User: The target is a DUF402 domain-containing protein from Corynebacterium.

Target sequence: MSDATAAKPPKRELFDVAAGVNIDPKGYRRPVDRYRETPAGLYLARGSDHRDFHYLESWLLPGPGLRVSRFHRRPGSSYDFDLYLDVAEITPPPEPGGPWRSRDLYLDVVVAGDRVRMEDAGELTAAVSAGILGPAEAAAAIDRGWRAVAGIAAHGGDALAWLAGAGLRLDFADPDRIRPVPESAWADAGRVPGWAAAGRPR

Starting minibinder: MNKKAKKLVKEFYEGLLEEFKEELKDFLIESMEKVDNITETDYEALVDLFKEFFFLQKLYGLGVISKEEAVEKFKKVFKNIINK

Computed backbone of the complex, before any changes:
């Protein structure tokens, strides 16, 4: 067995609405083109240096405990999914305009066409076995992920219809109007030292 | 498709812990007629579901989830796949 099977602490991110910055799981300070707070949660749109997508939009939804993302693929990317849902603990700020925080709880739900699937239950299982994630948090993650898979499947793979039925209407930008942040802006954003190591649950 | 899907369900059943076999036997038997008629896309969804349920069995063994909760979650997704 290699280090690839070792249990890892939940990834964390910070969403600094006032500064227009997202600190990603690796600690990079990513400029955010637009933040929008609504009763459903927090919307963000920003550029990305990921090899497969140049831009992302996400909704952080504290109620269902989900981050719902649309990734905008680079030409030639093999990514072939419509929406990506991370099961996460999402912590809104006590006051509007304050920072939002997330802890990724390992499970992901992937939507492509009319197919929905869950991924990475093995990582969750490993985290529980290693004592990194407690049983109550794991049970919550399982409930959120399986509820999403069941709900999306009942809506023919239409995750947005499923969420709208729960009163969560998520708007995404027209893809033809996506304007990526210039690479020089986010390439110079810097990295928070020790961020990934500080993602350990407390 | 029907032979392949029936074989998949039978292999899934035989891999379950005994307490889950008891809970799911009649449900899976009652579902076999619909399993006979699923599409290739639905077959792939069952493969995904069965993989994820074996992880759920491990979590049951670790005390994270009850047998009843695991069975309820499985049945709901399974029905949503085969009842299209």
């Amino acid at each position: 067995m290699s280090d690839a099977t070792a249990a890892k602490p939940p990834k964390r991110e910070l969403f600094d609405v006032a500064a227009g910055v997202n600190i990603d799981p690796k600690g990079y300070r990513r400029p955010v083109d637009r933040y929008r707070e609504t009763p459903a949660g927090l919307y963000l749109a920003r550029g990305s240096d990921h090899r497969d997508f140049h831009y992302l939009e996400s909704w952080l939804l504290p109620g269902p405990g989900l981050r719902v993302s649309r990734f905008h693929r680079r030409p030639g990317s093999s990514y072939d999914f419509d929406l990506y849902l991370d099961v996460a603990e999402i912590t809104p700020p006590p006051e509007p305009g304050g920072p939002w925080r997330s802890r990724d709880l390992y499970l992901d739900v992937v939507v492509a066409g009319d197919r929905v699937r869950m991924e990475d239950a093995g990582e969750l299982t490993a985290a529980v076995s290693a004592g990194i994630l407690g049983p109550a948090e794991a049970a919550a993650a399982i409930d959120r992920g399986w509820r999403a898979v069941a709900g999306i499947a009942a809506h023919g793979g239409d995750a947005l219809a499923w969420l709208a039925g729960a009163g969560l209407r998520l708007d995404f930008a027209d893809p033809d109007r996506i304007r990526p942040v210039p690479e020089s802006a986010w390439a110079d954003a810097g990295r928070v030292p020790g961020w990934a190591a500080a993602g350990r649950p407390r | 498709m029907n032979k392949k899907a029936k074989k998949l369900v039978k292999e899934f059943y035989e891999g379950l812990l005994e307490e889950f076999k008891e809970e799911l036997k009649d449900f899976l038997i009652e579902s076999m007629e619909k399993v006979d008629n699923i599409t290739e896309t639905d077959y792939e969804a069952l493969v995904d579901l069965f993989k994820e349920f074996f992880f759920l069995q491990k979590l049951y063994g670790l005390g994270v989830i009850s047998k009843e909760e695991a069975v309820e979650k499985f049945k709901k997704v399974f029905k949503n796949i085969i009842n299209k």

Reply: All structures and effects described here come from computational prediction and may not reflect real binding.

User: How would binding shift if the binder took on Lys73Met/Lys76Trp?

Reply: It would likely weaken. In the binder's fourth helix, Lys73 lies against the target's Ile142 and Trp146 and forms a salt bridge with its Asp143. Uncharged methionine keeps only the Trp146 contact, while the binder's Trp76, despite its bulk, touches just the target's Ala150, as lysine does. The lost charge pair may contribute.

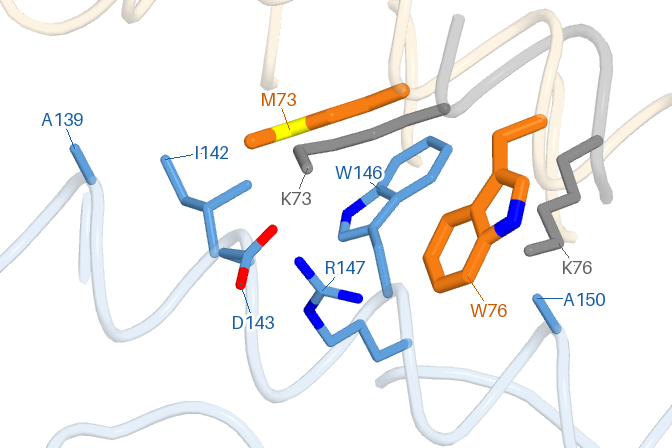
Lys73Met/Lys76Trp near the target's Asp143, Trp146 and Ala150, with old side chains gray, new ones orange and target residues blue. These views use one predicted model apiece and draw its polar contacts as dashes; a bond that most other predictions lack is treated as absent in the text.

User: Will the target be bound less tightly after Ile65Phe/Lys73Arg/Asn80His?

Reply: Yes, less tightly, by prediction. The binder's loop residue 65 gains contact with the target's Ala139 and Ile142. However, Arg73 trades the salt bridge for a hydrogen bond to the target's Ala139 backbone, and His80 loses asparagine's hydrogen bond to its Ala150 backbone. Those losses may outweigh the added packing.

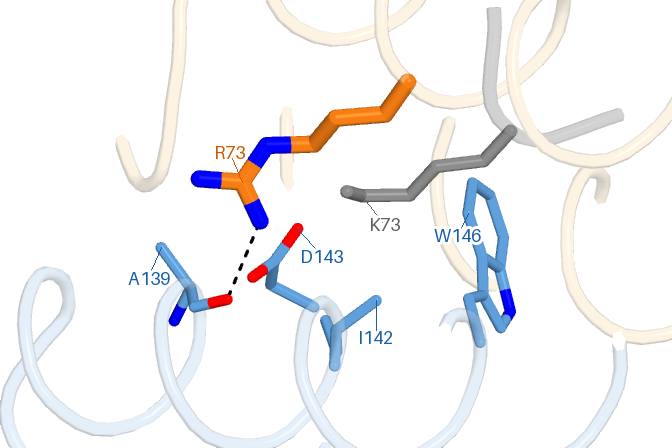
Lys73Arg beside the target's Ala139, Asp143 and Trp146.

User: Is Glu44Arg/Leu62Glu/Lys73Arg a neutral change for binding?

Reply: No, it is predicted to be highly detrimental, with no reliable bound arrangement. In the binder's third helix, Glu44 normally pairs with the target's Arg115, and Leu62 touches its Val128. Putting like charges together and a carboxylate beside a nonpolar group could both hurt, as could altering Lys73.

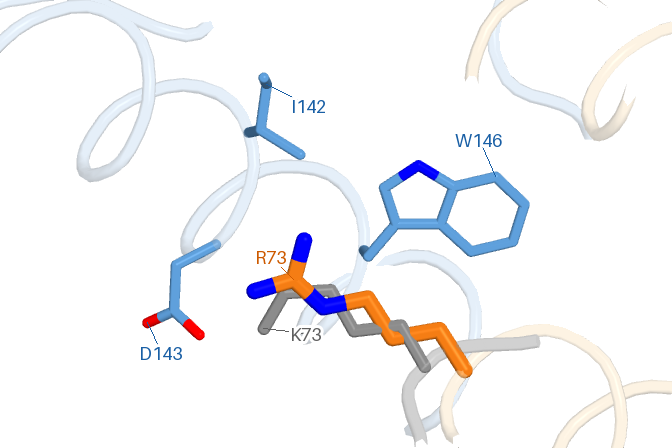
Lys73Arg with the target's Ile142, Asp143 and Trp146.

User: I only have budget for variants that improve binding. Does Val77Ile qualify?

Reply: It doesn't; predicted binding goes down. At this site in the binder's fourth helix, both side chains touch the target's Trp146, Val149 and Ala150. The extra carbon finds no new partner, and the binder's Asn80 loses touch with the target's Ala154, suggesting a space that valine already fills.

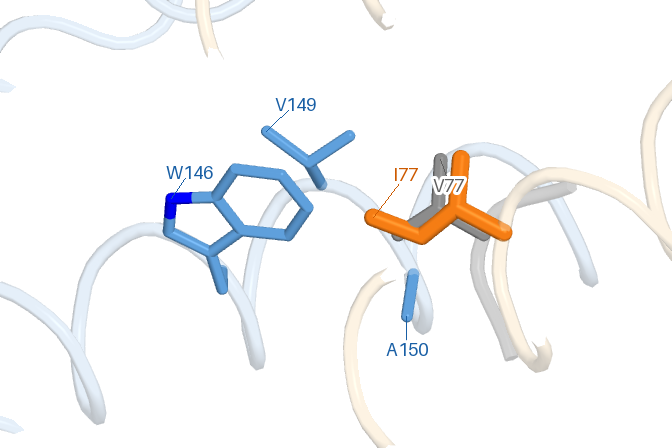
Val77Ile by the target's Trp146, Val149 and Ala150.

User: Where does Glu44Asp/Asp48Gln/Val77Ser stand relative to the parent sequence?

Reply: Far behind in the predictions, which cannot place it with confidence. The binder's Glu44 and Asp48 both pair with the target's Arg115; one is shortened and the other neutralized. Ser77 also puts a hydroxyl where valine meets a nonpolar patch. Their separate effects are unknown.

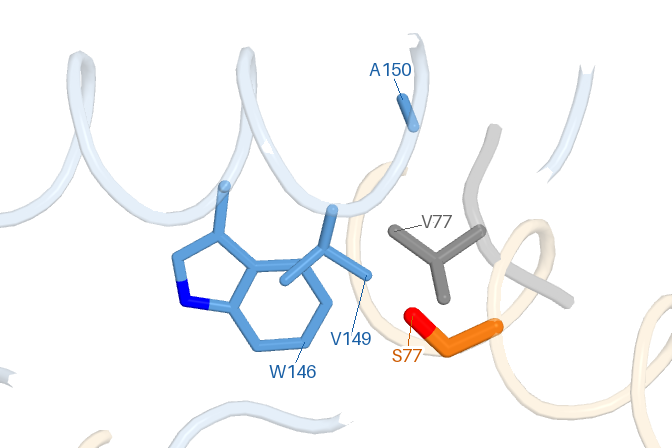
Val77Ser with the target's Trp146, Val149 and Ala150.

User: Describe the change in predicted affinity from Asp48Ile/Lys73Gln/Asn80Ser.

Reply: Predicted affinity falls sharply, and the docking is too uncertain to give new contacts. The replacements remove the binder's charges facing the target's Arg115 and Asp143, and shorten the side chain that hydrogen-bonds to its Ala150 backbone. Disturbing three polar links together may be too much.

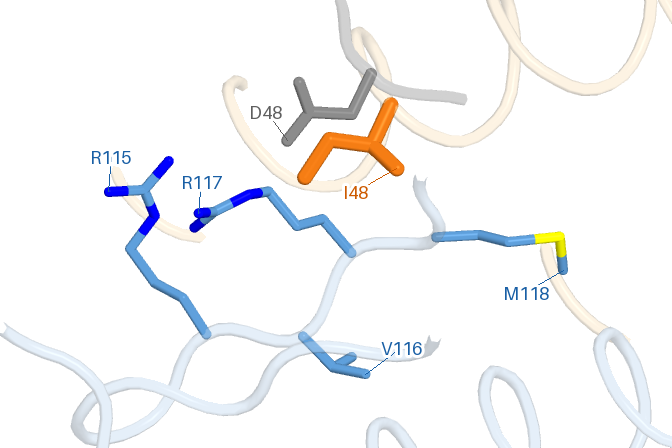
Asp48Ile along the target's strand from Arg115 to Met118.

User: How would binding shift with Ala45Asn?

Reply: It would probably strengthen greatly. Ala45, in the binder's third helix, has no steady partner. Asparagine hydrogen-bonds to the backbone of the target's Asp114 and Val116 and rests against its Arg115. An amide can both donate and accept hydrogen bonds, which plausibly suits this exposed strand edge. This variant becomes the parent sequence.

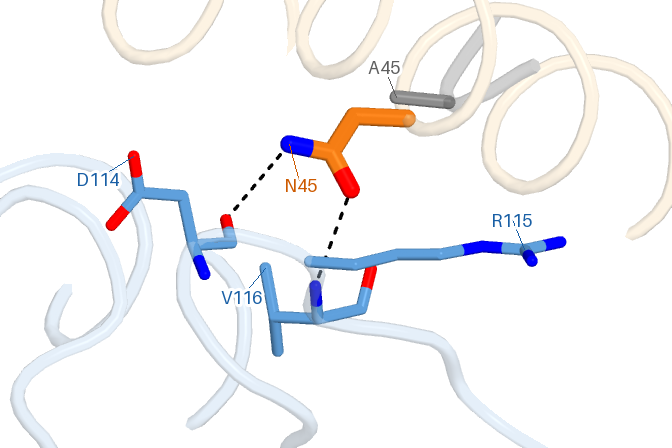
Ala45Asn beside the target's Asp114, Arg115 and Val116.

User: Will the target be held less tightly after Leu59Phe/Lys73Gln?

Reply: Yes, much less tightly, in the model. The binder's Leu59 sits between the target's helical residues Thr125 and Ile142, and phenylalanine additionally reaches its Leu124. But Gln73 loses the target's Asp143 and Ile142, and the binder's Leu56 also leaves Ile142. Crowding by the ring or the missing charge could be responsible.

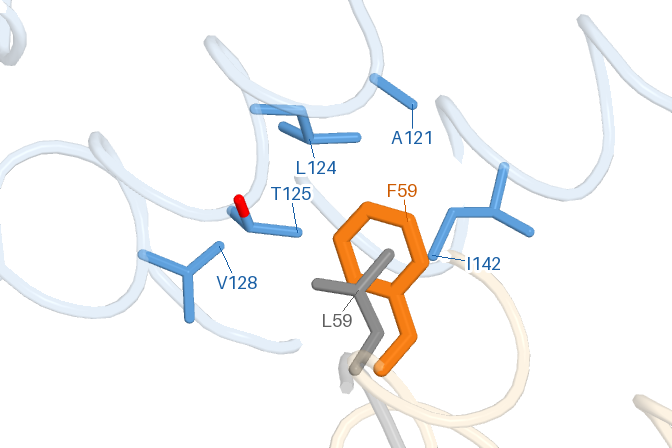
Leu59Phe among the target's Leu124, Thr125 and Ile142.

User: Is Thr41Trp/Leu49Tyr/Lys76Val neutral for binding?

Reply: No, it is expected to be very harmful, and no trustworthy complex emerges. In the parent sequence, Thr41 touches the target's Asp114 and Arg115, Leu49 its Trp146, and Lys76 its Ala150. The two larger rings may not fit, and valine is a poorer helix former than lysine.

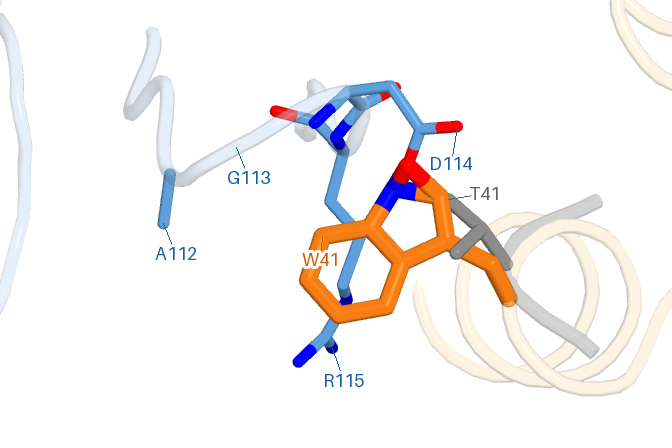
Thr41Trp near the target's Gly113, Asp114 and Arg115.

User: Does Leu62Thr/Lys73Met earn a place in my budget?

Reply: It doesn't; computed binding drops steeply. The binder's Leu62 only grazes the target, and threonine makes no lasting contact. Met73 touches the target's Trp146 and Arg147 but gives up Ile142 and the Asp143 salt bridge. The binder's Lys76 also ends up near the target's Arg147, possibly adding repulsion.

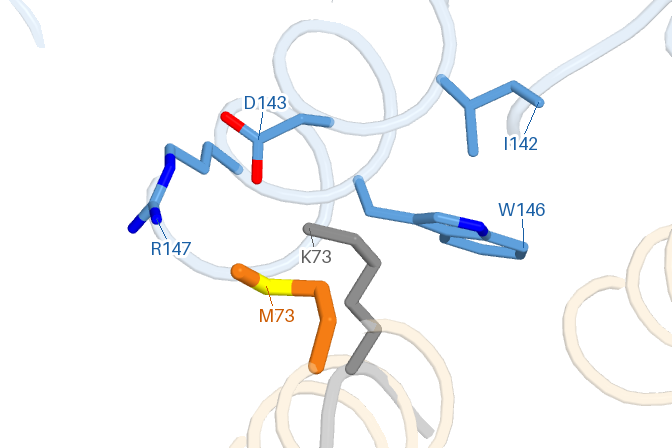
Lys73Met with the target's Asp143, Trp146 and Arg147.

User: Where does Glu52Leu/Ile65Leu stand against the parent sequence?

Reply: It is predicted to be far behind. Leu52, in the binder's third helix, touches the target's Met118 and Trp146 just as glutamate does, and Leu65 loses only a faint contact with its Ile142. Some neighbouring contacts rearrange, but they don't explain so large a drop.

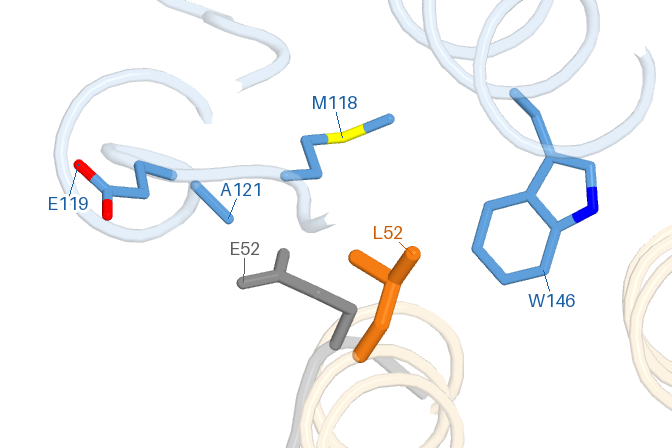
Glu52Leu by the target's Met118 and Trp146.

User: What happens to predicted affinity with Leu59Glu/Lys73Arg?

Reply: It falls a long way, leaving no dependable binding geometry. Glutamate puts a charge where the binder's Leu59 meets the target's Thr125 and Ile142, and burying it there would probably be costly. Arg73 stays positive but may not reproduce lysine's fit.

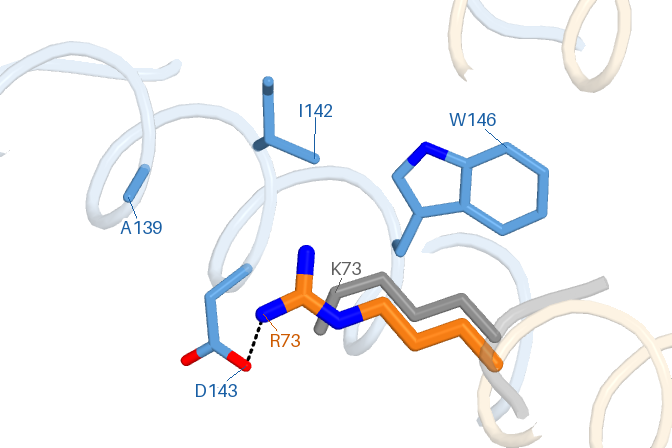
Lys73Arg near the target's Ile142, Asp143 and Trp146.

User: How would binding shift with Leu56Met/Lys73Tyr?

Reply: It would likely weaken greatly. The binder's Leu56 and Lys73 each touch the target's Ile142 and Trp146. Both replacements keep only Trp146, and the Asp143 salt bridge disappears. Contacts around that tryptophan reshuffle, with the binder's Leu49 and Glu52 letting go, which suggests a poorer overall fit.

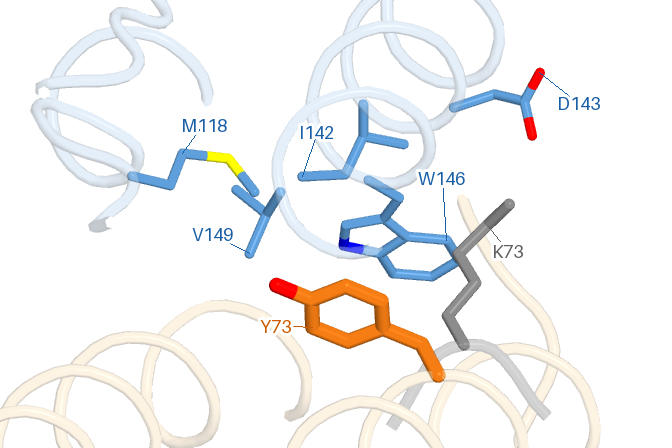
Lys73Tyr with the target's Ile142, Asp143 and Trp146.

User: Will the target be bound less tightly after Phe53Asp/Leu59Asn/Val64Arg?

Reply: Yes, far less tightly according to the model, which finds no convincing placement. In the parent sequence, Phe53 meets the target's Trp146, Leu59 its Thr125 and Ile142, and the loop residue Val64 its Pro135, Ala138 and Ala139. Polar or charged replacements probably suit this largely hydrophobic surface badly.

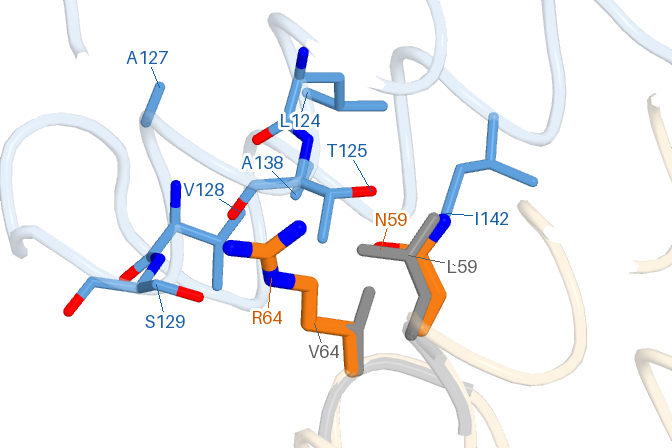
Val64Arg and Leu59Asn, overlaid on the parent's pose, near the target's Thr125, Val128, Ala138 and Ile142.

User: Is Asp48Phe/Phe55Leu/Asn80Ala a neutral change?

Reply: No, it is predicted to be beneficial. The binder's Phe48 gives up the salt bridge to the target's Arg115 but stays against its Arg117, and aromatic rings often pair well with arginine. Leu55 moves from the target's Ala121 and Gly122 to its Asp120. Ala80 loses a backbone hydrogen bond yet still touches the target's Ala153 and Ala154, and alanine favors helices. None can be credited alone, and all three join the parent sequence.

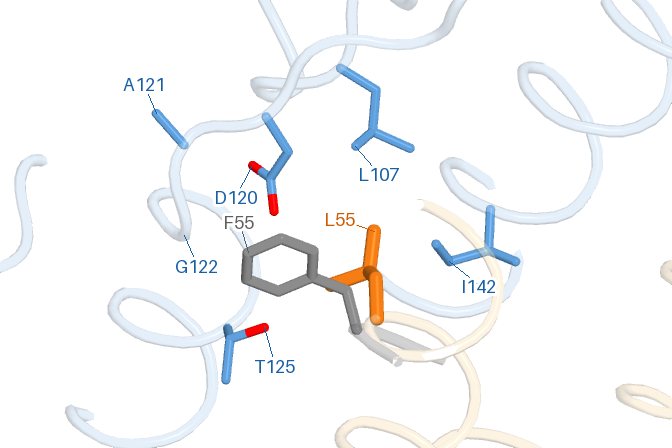
Phe55Leu beside the target's Asp120, Ala121 and Gly122.

User: Does Thr41Ser/Glu44Asp qualify for my budget?

Reply: It qualifies; predicted binding goes up. Where the binder's Thr41 simply touches the target's Asp114, serine hydrogen-bonds to it and also meets its Arg115. The binder's Asp44 keeps the Arg115 salt bridge, so shortening this acid need not be harmful, despite the earlier step that includes it. The new hydrogen bond may explain the gain, and both replacements carry forward.

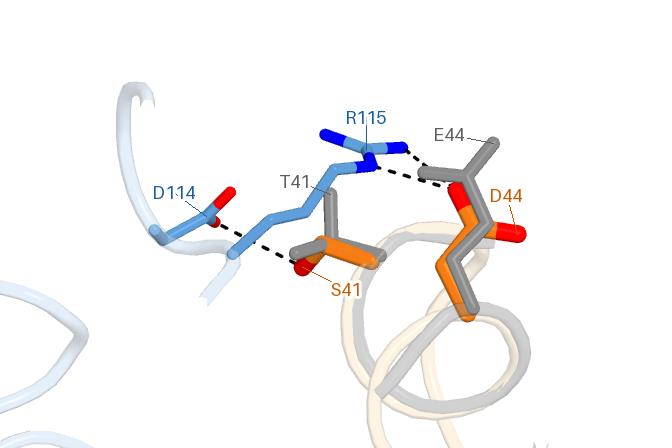
Thr41Ser/Glu44Asp facing the target's Asp114 and Arg115.

User: Where does Leu56Phe stand relative to the parent sequence?

Reply: Behind it, by prediction. Phenylalanine keeps leucine's contacts with the target's Ile142 and Trp146 and adds its Met118. However, the binder's Lys73 no longer nestles against the target's Asp143, while the binder's Glu69 comes near that like charge. The larger ring may nudge the interface out of alignment.

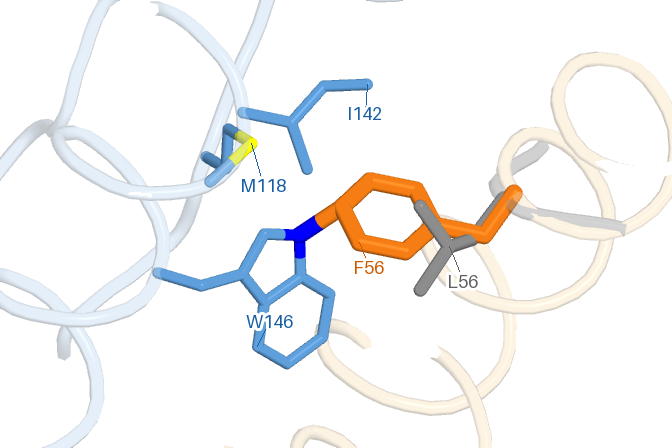
Leu56Phe among the target's Met118, Ile142 and Trp146.

User: Describe the change in predicted affinity from Ser41Thr/Phe53Leu.

Reply: Predicted affinity falls. The binder's Thr41 still touches the target's Asp114 and Arg115 but lacks serine's hydrogen bond. Residue 53 of the binder only brushes the target's Trp146 either way. This fits a preference for serine at 41, though Leu53 could also affect the binder's own packing.

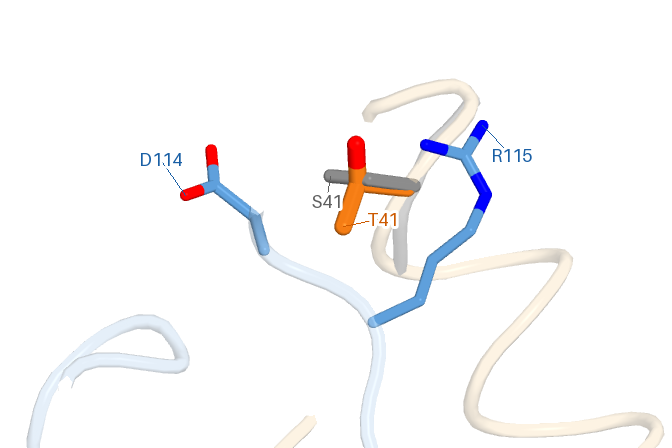
Ser41Thr next to the target's Asp114 and Arg115.

User: Which design is best overall?

Reply: The one carrying Thr41Ser/Glu44Asp/Ala45Asn/Asp48Phe/Phe55Leu/Asn80Ala. It is predicted to bind far better than the start, with a confidently modelled interface.

Final sequence: MNKKAKKLVKEFYEGLLEEFKEELKDFLIESMEKVDNITESDYDNLVFLFKEFFLLQKLYGLGVISKEEAVEKFKKVFKAIINK

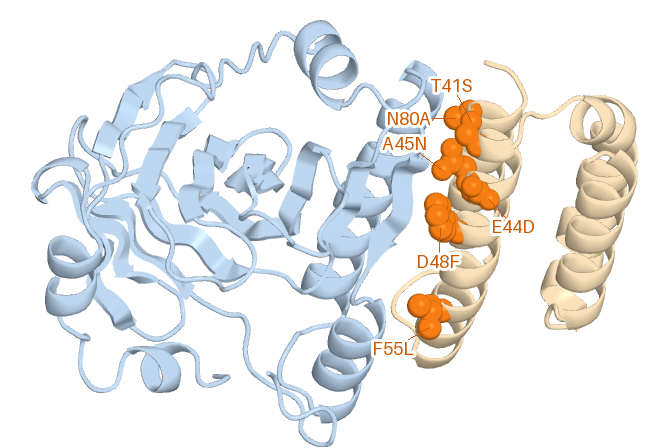
The whole final complex, with the target pale blue, the binder pale orange and side chains that differ from the start as orange spheres.

User: What does this target want from a binder?

Reply: At the target's Asp114 to Arg117, the predictions favor compact polar side chains. The binder's Asn45, bonding to the backbone, gives the clearest gain, alongside Ser41 for the target's Asp114 and an acid at 44 for its Arg115. The binder's Phe48 can lie against both arginines, and its Glu52 hydrogen-bonds to the target's Met118 backbone in the final model.

Across the target's helices, they favor modest hydrophobic side chains: the binder's Leu49, Leu56 and Val77 around the target's Trp146, Leu55 by its Ala121, Leu59 between its Thr125 and Ile142, Val64 by its Ala138 and Ala139, and Ala80 by its Ala153 and Ala154. The binder's Lys73 appears worth keeping, since it combines packing with a salt bridge to the target's Asp143. Every variant replacing it fares worse, though always with other changes present.

The predictions argue against enlarging the binder's Leu56 or Val77 and, less directly, against polar groups on the hydrophobic face or a positive charge opposite the target's Arg115.